# Mutating an antibody Fv against a Pseudomonas DUF6566 domain-containing protein

Target, a DUF6566 domain-containing protein from Pseudomonas: MRSRSEQHTVMDDYKGYDIAVRITGPTDKDAGKGFTATISISKNGEEVFPTFKESDTSHRTDDEAVQAGITIARQEIDKLD

Starting Fv, numbered sequentially along each chain: VH: QVKLQQSGAEFVKAGASVKLSCKTSGYTFTVLSMHWVKQSPGQGLEWIGEIYVRTLKINYNQKFKGKATLTVDKSSSTAYMHLNSLTSEDSAVYYCTSKHGFDESWGQGTTVTVSS VL: DIELTQSPLSLPVSLGDQASISCTSSQSVLYRNYGSDLHWYLQKPGQSPKLLIYTVDNLESGVPDRFSGSGSGTDFTLKISRVEAADLGIYFCSQRTKTSTTFGGGTKLEIK

Modelled complex:
């Protein structure tokens, strides 16, 4: 069974937290859907938040979605201090 | 790829206890939680609880506190669930599942049959 | 505690039909201002559940695009545009909080 969207995960570490950002790209459409980011944040092998994503937001490129996801994750981590 | 292999079917009398196992293989990463799920005949899924493999922290569904005890043996990469004081309401298929990042795997299920 | 209510409990179809399955949460599932942590699983006869859709509307790898998810707040829907034999089984919605997971009661998709 073939996936209709490209998906990959980018890892980051920030202030002792592990960040994972899953990028979901457009299906067979070109720029109609865009790229979305789903974020997972953990520390010491334990989940800090439930997995979440940007509401009603998509990006034109993979790189933009990656950067947005990492930025959001780091901002949420900063709020935990 | 994580693969989960669960122990075989259990046929036990009411009042007894059972210990189910779930052996993991196939990955090395920093975050791993093991979950247990009950599926009664003709019914939906009930989450029993989870154990974080690295820290051994456990979160239980309150309904199963006192009934289920979750443990992990890191040296054998095996998660266990102990169910005590079995009744006919405990007859079900029990699944283990693993989560790491965005990936999850499910074991094949273990059937527990409790006779009066 | 979150309760998830699915409807219908049984959905008889012919192959090629469109199918629509509902999941209603007893509380809003928005985590802060972010998208919901609501998922859909399919359990085919004799098999373990498999993740189909994560975070409302994202297809898991390998899931065909005839499946779609939608919804917000408390009301969520899974749709299949053209049912195939491989789609038969029981569909569950699921939601996770920081410390717990809840499943819906299931919807059996079966041939008329």
């Amino acid at each position: 069974m073939r996936s209709r969207s490209e998906q990959h995960t980018v890892m980051d570490d920030y202030k002792g937290y592990d960040i994972a950002v899953r990028i979901t790209g457009p299906t067979d459409k070109d720029a109609g859907k865009g790229f979305t980011a789903t974020i997972s944040i953990s520390k010491n092998g334990e989940e800090v938040f439930p997995t979440f994503k940007e509401s009603d937001t998509s990006h034109r490129t993979d790189d933009e979605a990656v950067q947005a996801g990492i930025t959001i994750a780091r901002q949420e981590i900063d709020k935990l201090d | 790829q994580v693969k989960l292999q669960q122990s075989g079917a259990e046929f036990v009398k009411a009042g007894a206890s059972v210990k189910l196992s779930c052996k993991t293989s196939g990955y090395t990463f920093t975050v791993l939680s093991m979950h247990w799920v009950k599926q009664s005949p003709g019914q939906g899924l009930e989450w029993i609880g989870e154990i974080y493999v690295r820290t051994l922290k456990i979160n239980y569904n309150q309904k199963f506190k006192g009934k289920a005890t979750l443990t992990v043996d890191k040296s054998s990469s095996t998660a266990y669930m102990h169910l005590n004081s079995l009744t006919s309401e405990d007859s079900a298929v029990y699944y283990c599942t693993s989560k790491h990042g965005f990936d999850e795997s499910w074991g094949q299920g273990t059937t527990v049959t409790v006779s009066s | 505690d979150i309760e998830l209510t699915q409807s219908p409990l049984s959905l008889p179809v012919s192959l090629g039909d469109q199918a629509s399955i509902s999941c209603t949460s007893s509380q809003s599932v928005l985590y802060r201002n972010y998208g919901s942590d609501l998922h859909w699983y399919l359990q085919k006869p004799g098999q373990s559940p498999k993740l189909l859709i994560y975070t409302v509307d994202n297809l898991e790898s390998g899931v065909p695009d005839r499946f779609s998810g939608s919804g917000s707040g408390t009301d969520f829907t899974l749709k299949i545009s053209r049912v195939e034999a491989a789609d038969l089984g029981i569909y569950f919605c699921s939601q996770r909080t920081k410390t717990s997971t809840t499943f819906g009661g299931g919807t059996k998709l079966e041939i008329k």

All structures and binding outcomes here are computed predictions, not measurements.

## Trial 1: heavy-chain F102->Y

Heavy-chain F102, in CDR-H3, lies against the target's strands at T9, A20, V21, R22, T38, I39 and S40, and against loop residue T51. Replacing it with tyrosine is predicted to impair binding relative to the parent, the best design so far. The variant cannot be placed reliably on the target, so the added hydroxyl's role is unclear.

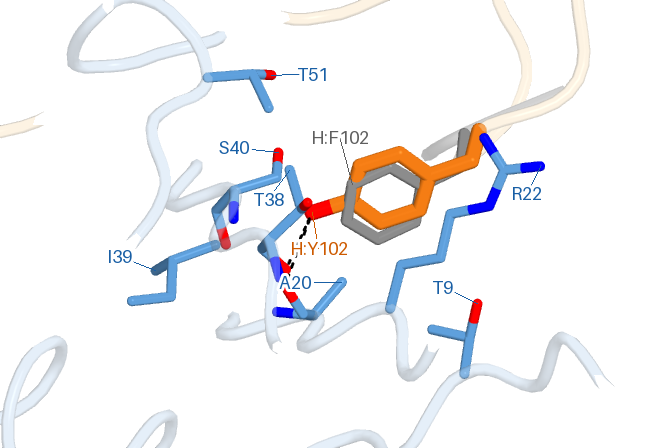
Heavy-chain F102->Y near target A20, R22 and T38, with the old side chain gray, the new one orange and target residues blue. In every panel, a dashed line is a polar contact in that particular model; the text counts only contacts that most of the models share.

## Trial 2: light-chain D37->S/K98->V

Light-chain D37, in CDR-L1, rests on target P50 and T51, while K98, in CDR-L3, only grazes E47, V48 and P50. With serine and valine in their places, predicted affinity increases, and both mutations enter the parent.

S37 makes little contact, but V98 settles against target V48, F49 and P50. Removing charges beside this nonpolar stretch probably helps, though the two contributions cannot be separated.

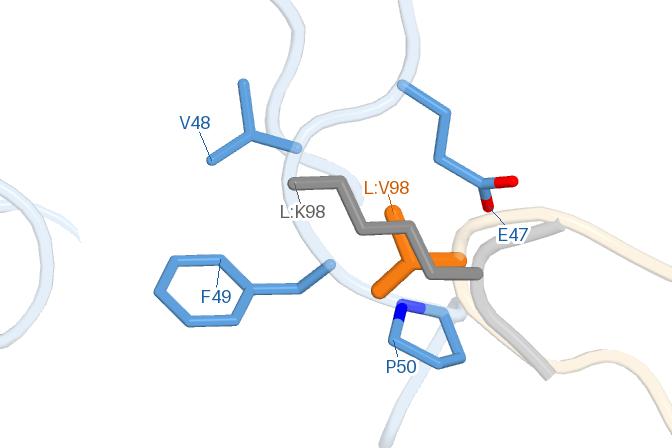
Light-chain K98->V beside target E47, V48, F49 and P50.

## Trial 3: heavy-chain Y52->R/T55->S/F102->A

In CDR-H2, Y52 contacts target G45 and E46, and T55 hydrogen-bonds to E46; F102 covers the strands. The triple mutation is strongly disfavored by the calculation, and no dependable complex emerges. Losing the F102 ring is a plausible cause, but either CDR-H2 mutation could contribute.

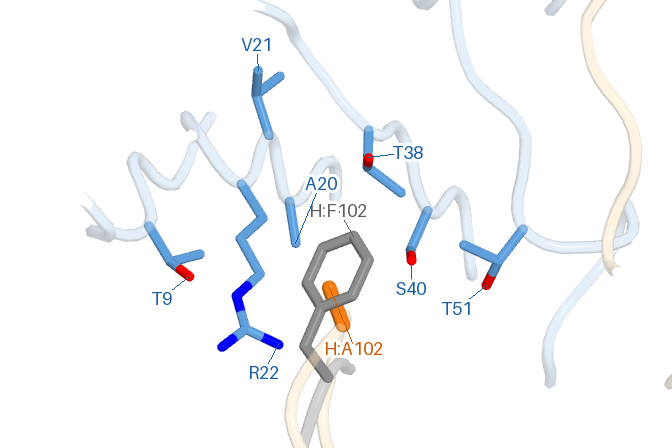
Heavy-chain F102->A near target A20, R22, T38 and S40.

## Trial 4: heavy-chain R54->K

Heavy-chain R54, in CDR-H2, leans on target N44. Lysine leaves predicted affinity essentially unchanged, and the parent stays. K54 keeps both the charge and the contact, suggesting that arginine's guanidinium group offers nothing special here.

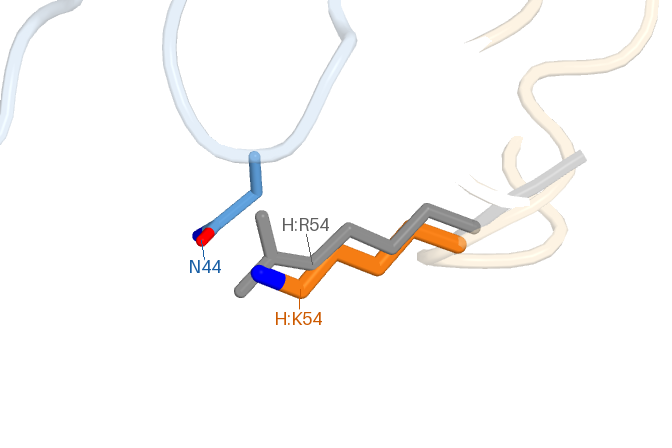
Heavy-chain R54->K next to target N44.

## Trial 5: light-chain G35->E

Light-chain G35, in CDR-L1, uses its backbone to hydrogen-bond with the target's K53 backbone and with S55. The predicted effect of glutamate is positive, and this variant becomes the parent.

E35 preserves the backbone pairing while lying against K53 and S55 and hydrogen-bonding to S55. Light-chain S37 also gains a backbone bond with target T51. The likely benefit is a closer fit along this target loop, despite lost contacts from light-chain Y31 and R32.

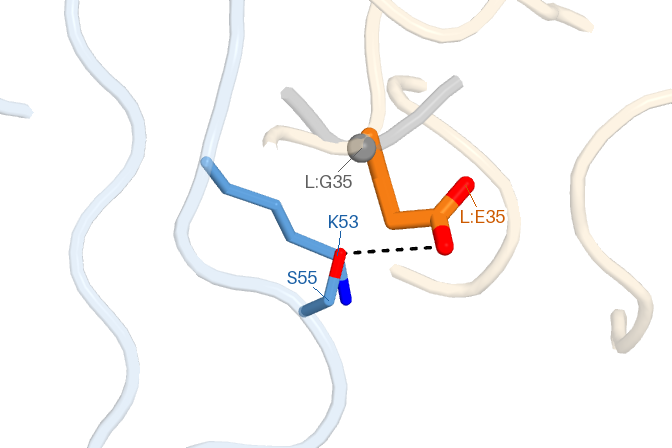
Light-chain G35->E beside target K53 and S55.

## Trial 6: heavy-chain R54->M / light-chain T55->I

Heavy-chain R54 touches target N44, and light-chain T55, in CDR-L2, sits against T38, F52 and K53. The double mutation comes out level in the prediction and is not kept.

M54 has no lasting contact, whereas I55 adds packing with target T51 and a backbone hydrogen bond to K53. Gains and losses may cancel, or both may be small.

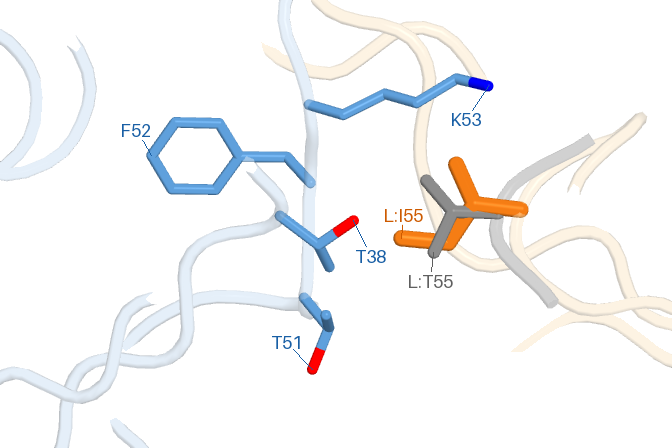
Light-chain T55->I among target T38, T51, F52 and K53.

## Trial 7: light-chain Y34->I/E35->R/T97->I

Light-chain Y34 spans target F52 and K53 and the helix residues I72 and E76, hydrogen-bonding to E76. E35 holds K53 and S55, while T97, in CDR-L3, brushes E47 and P50. Predicted affinity decreases sharply with these mutations.

I34 retains only F52, R35 loses the hydrogen bonds, and I97 remains marginal. The light-chain R32 salt bridge to target E76 and the S37 backbone bond to T51 also disappear. A shorter side chain at 34 and a positive charge near target K53 could each loosen CDR-L1.

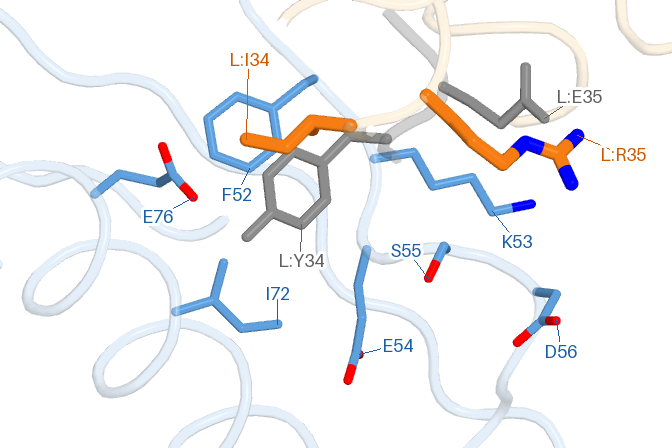
Light-chain Y34->I/E35->R near target F52, K53, S55, I72 and E76.

## Trial 8: heavy-chain F102->Y / light-chain Y54->F

Heavy-chain F102 covers the strands, and the light-chain framework residue Y54 contacts target Q7, R22 and T38, with hydrogen bonds to Q7 and T24. The predicted effect of swapping their ring types is neutral, so the parent stands.

Y102 hydrogen-bonds to the target's A20 backbone but gives up T38, I39 and T51. F54 keeps R22 and T38 without the hydrogen bonds. The contacts do not explain why Y102 is tolerated here when it was not in trial 1.

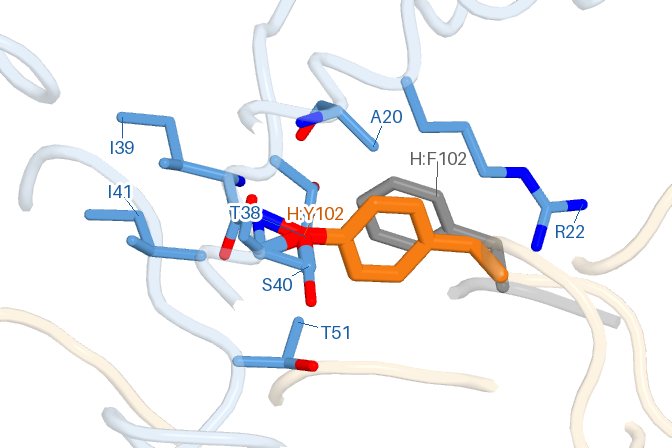
Heavy-chain F102->Y near target A20, R22, T38 and S40.

## Trial 9: light-chain E35->G/V98->K

Light-chain E35 engages target K53 and S55, and V98 rests on F49 and P50. Restoring both starting residues comes out behind in the prediction.

G35 keeps only the backbone pairing with K53, K98 shifts to V48, and the light-chain S37 backbone bond to T51 is lost. This agrees with the earlier gains without showing which reversal costs more.

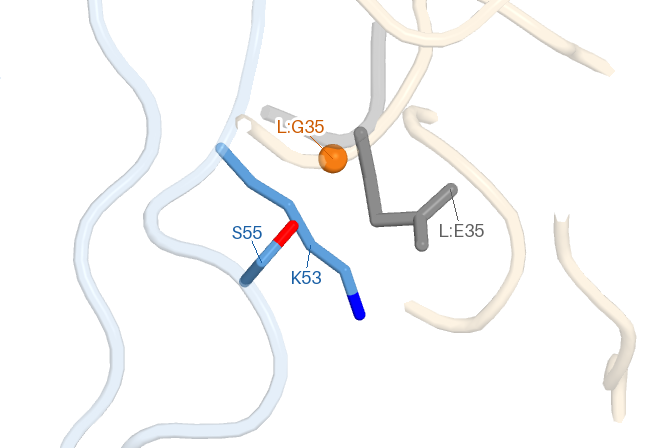
Light-chain E35->G beside target K53 and S55.

## Trial 10: light-chain E35->I/V98->K

Here E35, on target K53 and S55, becomes isoleucine, and V98, on F49 and P50, again becomes lysine. The calculation disfavors the pair.

I35 preserves the packing and backbone pairing but not the hydrogen bond to S55, and K98 hardly meets the target. Glutamate's polar tip may matter, although K98 could account for the decline in both this trial and the previous one.

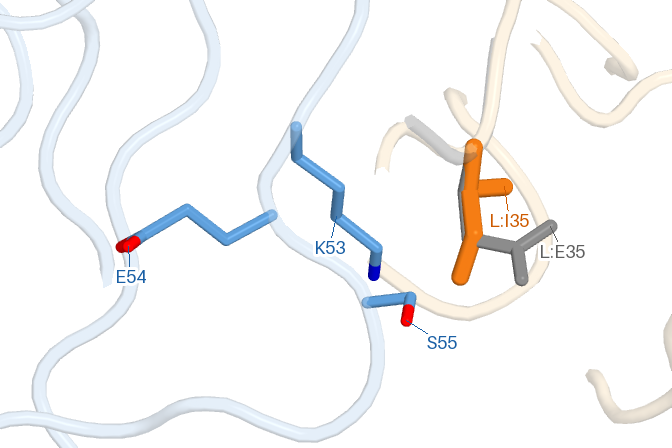
Light-chain E35->I near target K53, E54 and S55.

## Trial 11: heavy-chain Y52->H

Heavy-chain Y52 lies against target E46. With histidine, predicted affinity decreases. H52 still touches E46, so the contacts offer no clear explanation; perhaps the smaller ring covers this loop less well.

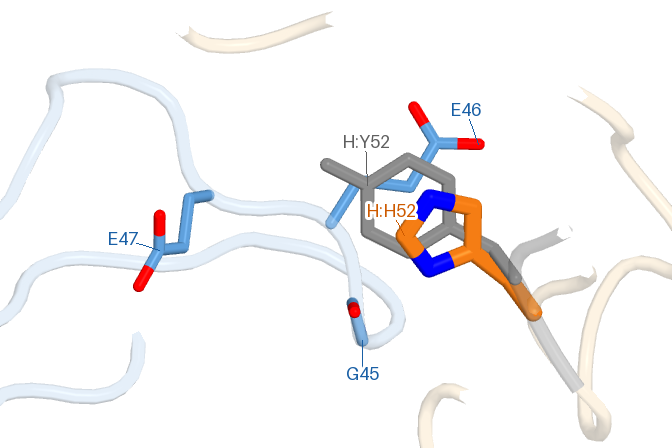
Heavy-chain Y52->H beside target G45, E46 and E47.

## Trial 12: heavy-chain R54->Y/F102->Y

Heavy-chain R54 meets target N44, and F102 sits on the strands. Tyrosine at both positions is predicted to impair binding severely.

Y54 finds no stable partner. Y102 hydrogen-bonds to the target backbone at A20, T38 and S40, but no longer packs against T38, I39, S40 or T51. New hydrogen bonds need not mean a better design, though the similar packing loss in trial 8 leaves the size of this drop unexplained.

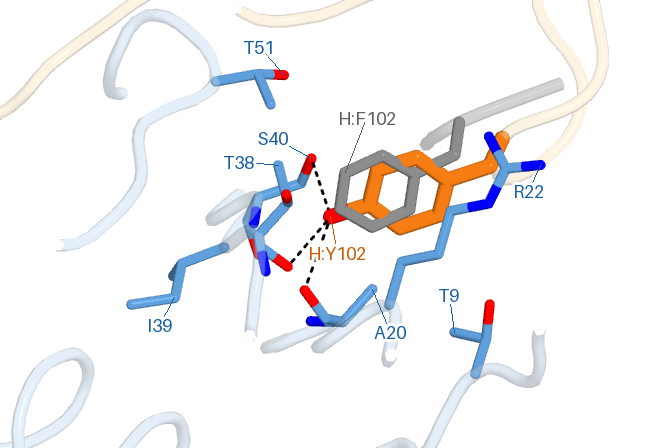
Heavy-chain F102->Y among target T9, A20, R22, T38 and S40.

## Trial 13: light-chain S36->F/T97->F

Light-chain S36, in CDR-L1, skims target P50, T51 and F52, and T97 skims E47 and P50. The predicted effect of phenylalanine at both is negative.

F36 packs against target F49, P50 and F52, but light-chain Y31 loses F49, and F97 stays peripheral. The added bulk may displace existing contacts instead of filling empty space.

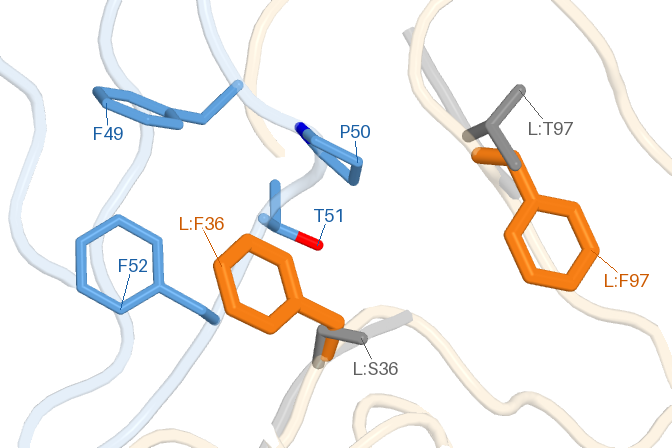
Light-chain S36->F/T97->F near target F49, P50, T51 and F52.

## Trial 14: heavy-chain L32->Q / light-chain D57->Q

Heavy-chain L32, in CDR-H1, has no consistent target contact, while light-chain D57, in CDR-L2, forms a salt bridge with target K53. Two glutamines make no appreciable difference to predicted binding and are not retained.

Q32 just reaches target G45, and Q57 hydrogen-bonds to K53 and lies against it. A neutral polar partner appears sufficient for this lysine.

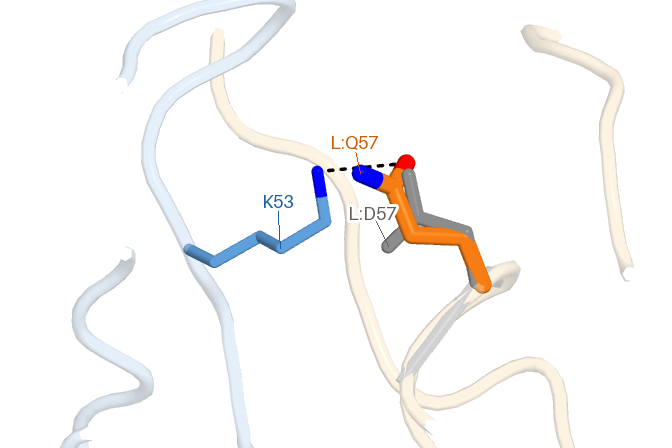
Light-chain D57->Q next to target K53.

## Trial 15: heavy-chain K57->R / light-chain Y34->N

Heavy-chain K57, in CDR-H2, forms a salt bridge with target E46, and light-chain Y34 links F52 and K53 to I72 and E76. This combination falls behind in the prediction.

R57 keeps the salt bridge. N34 trades all of tyrosine's contacts for a backbone hydrogen bond to target S55, and light-chain E35 loses its backbone pairing with K53. As in trial 7, removal of the ring is a likely culprit, though it is not tested alone.

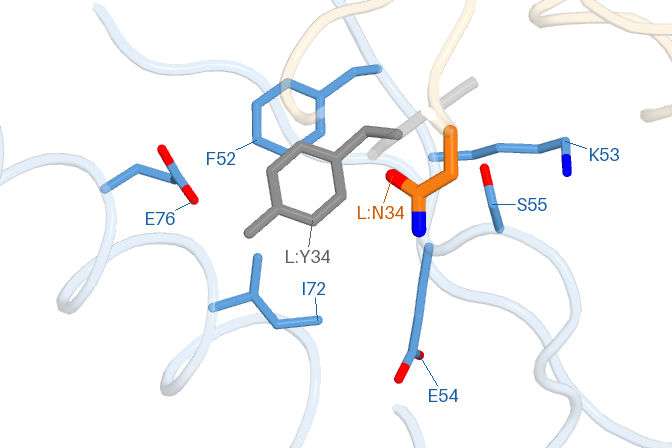
Light-chain Y34->N near target F52, K53, S55, I72 and E76.

## Trial 16: heavy-chain Y52->W/F102->S / light-chain Y31->P

Heavy-chain Y52 contacts target E46, F102 covers the strands, and light-chain Y31, in CDR-L1, touches F49. Mutating them together has a strongly negative predicted effect, leaving no trustworthy binding arrangement. A small residue at 102 again seems suspect, but tryptophan's bulk or proline's backbone constraint could also be responsible.

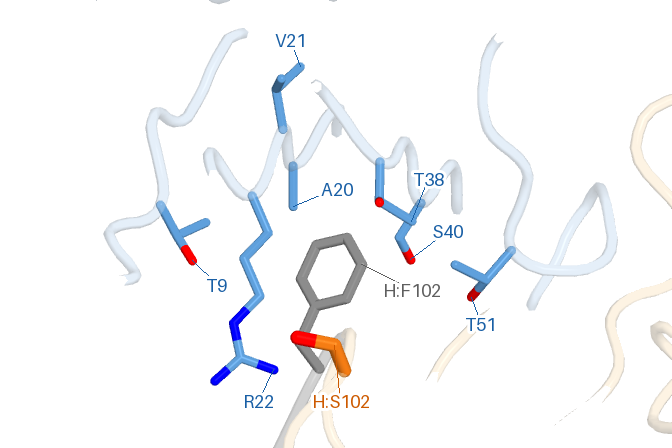
Heavy-chain F102->S near target A20, R22, T38 and S40, with the variant overlaid on the parent's pose.

## Trial 17: heavy-chain R54->K / light-chain L30->R/S36->G

Heavy-chain R54 touches target N44. In light-chain CDR-L1, L30 makes no regular contact and S36 grazes P50, T51 and F52. The combination is favored by the calculation, and all of it is carried forward.

K54 keeps N44, R30 has no steady partner, and G36 makes only slight contact. However, light-chain T55 and N58 gain hydrogen bonds to target T51 and K53, respectively. Since R54->K alone was neutral, the CDR-L1 mutations probably help indirectly, perhaps by letting the loop settle differently.

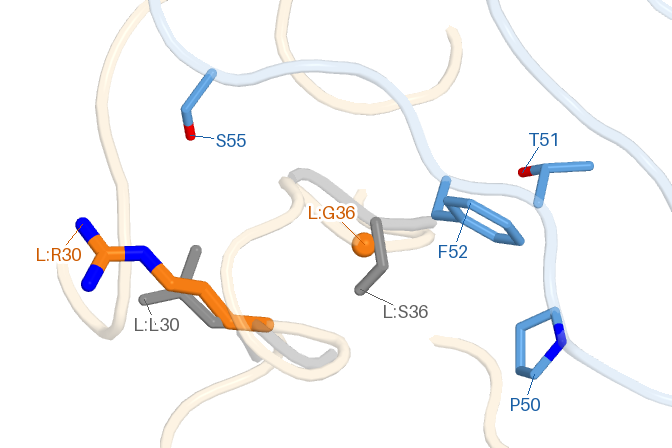
Light-chain L30->R/S36->G with target P50, T51, F52 and S55.

## The final design

The best design overall comes from trial 17: VH: QVKLQQSGAEFVKAGASVKLSCKTSGYTFTVLSMHWVKQSPGQGLEWIGEIYVKTLKINYNQKFKGKATLTVDKSSSTAYMHLNSLTSEDSAVYYCTSKHGFDESWGQGTTVTVSS VL: DIELTQSPLSLPVSLGDQASISCTSSQSVRYRNYEGSLHWYLQKPGQSPKLLIYTVDNLESGVPDRFSGSGSGTDFTLKISRVEAADLGIYFCSQRTVTSTTFGGGTKLEIK

It carries heavy-chain R54->K and light-chain L30->R/E35/S36->G/D37->S/K98->V, where E35 is the product of G35->E. Its interface is modelled with confidence, and its predicted binding is far better than that of the starting Fv.

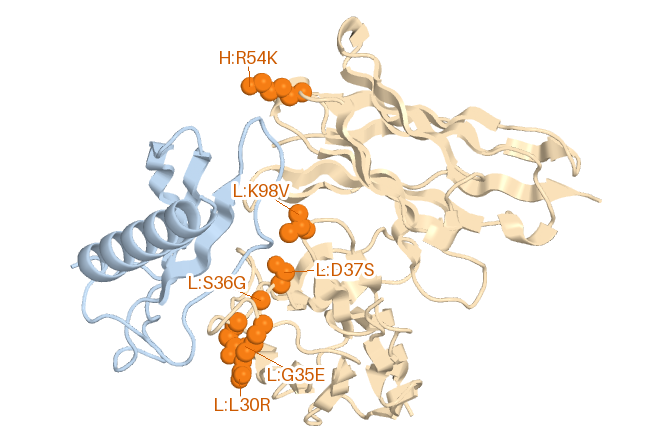
The final complex, with the target pale blue, the binder pale orange and side chains that differ from the start as orange spheres.

## What this target wants from a binder

The predictions favor an aromatic ring over the target's strands around A20, R22, T38 and S40. Phenylalanine at heavy-chain 102 is the safest choice: tyrosine never comes out ahead, and variants containing alanine or serine there lose a reliable pose.

Along the target loop from F49 to S55, they favor backbone pairing with T51 and K53, glutamate at light-chain 35, small uncharged residues at 36 and 37, and valine at 98 against P50. Light-chain Y34 should keep its reach from F52 to helix residues I72 and E76. Apart from glutamate at 35, these preferences rest on combined mutations.

Around this core, heavy-chain Y52 is preferred to histidine against target E46. The final model also pairs target E46, E47 and E76 with heavy-chain K57, light-chain R96 and light-chain R32, and target R22 with heavy-chain D103. Lysine or arginine serves at heavy-chain 54, and aspartate or glutamine appears acceptable at light-chain 57.

The calculations argue against combinations that shrink the aromatic anchors, put arginine at light-chain 35, restore lysine at 98, or add bulky rings at 36 and 97.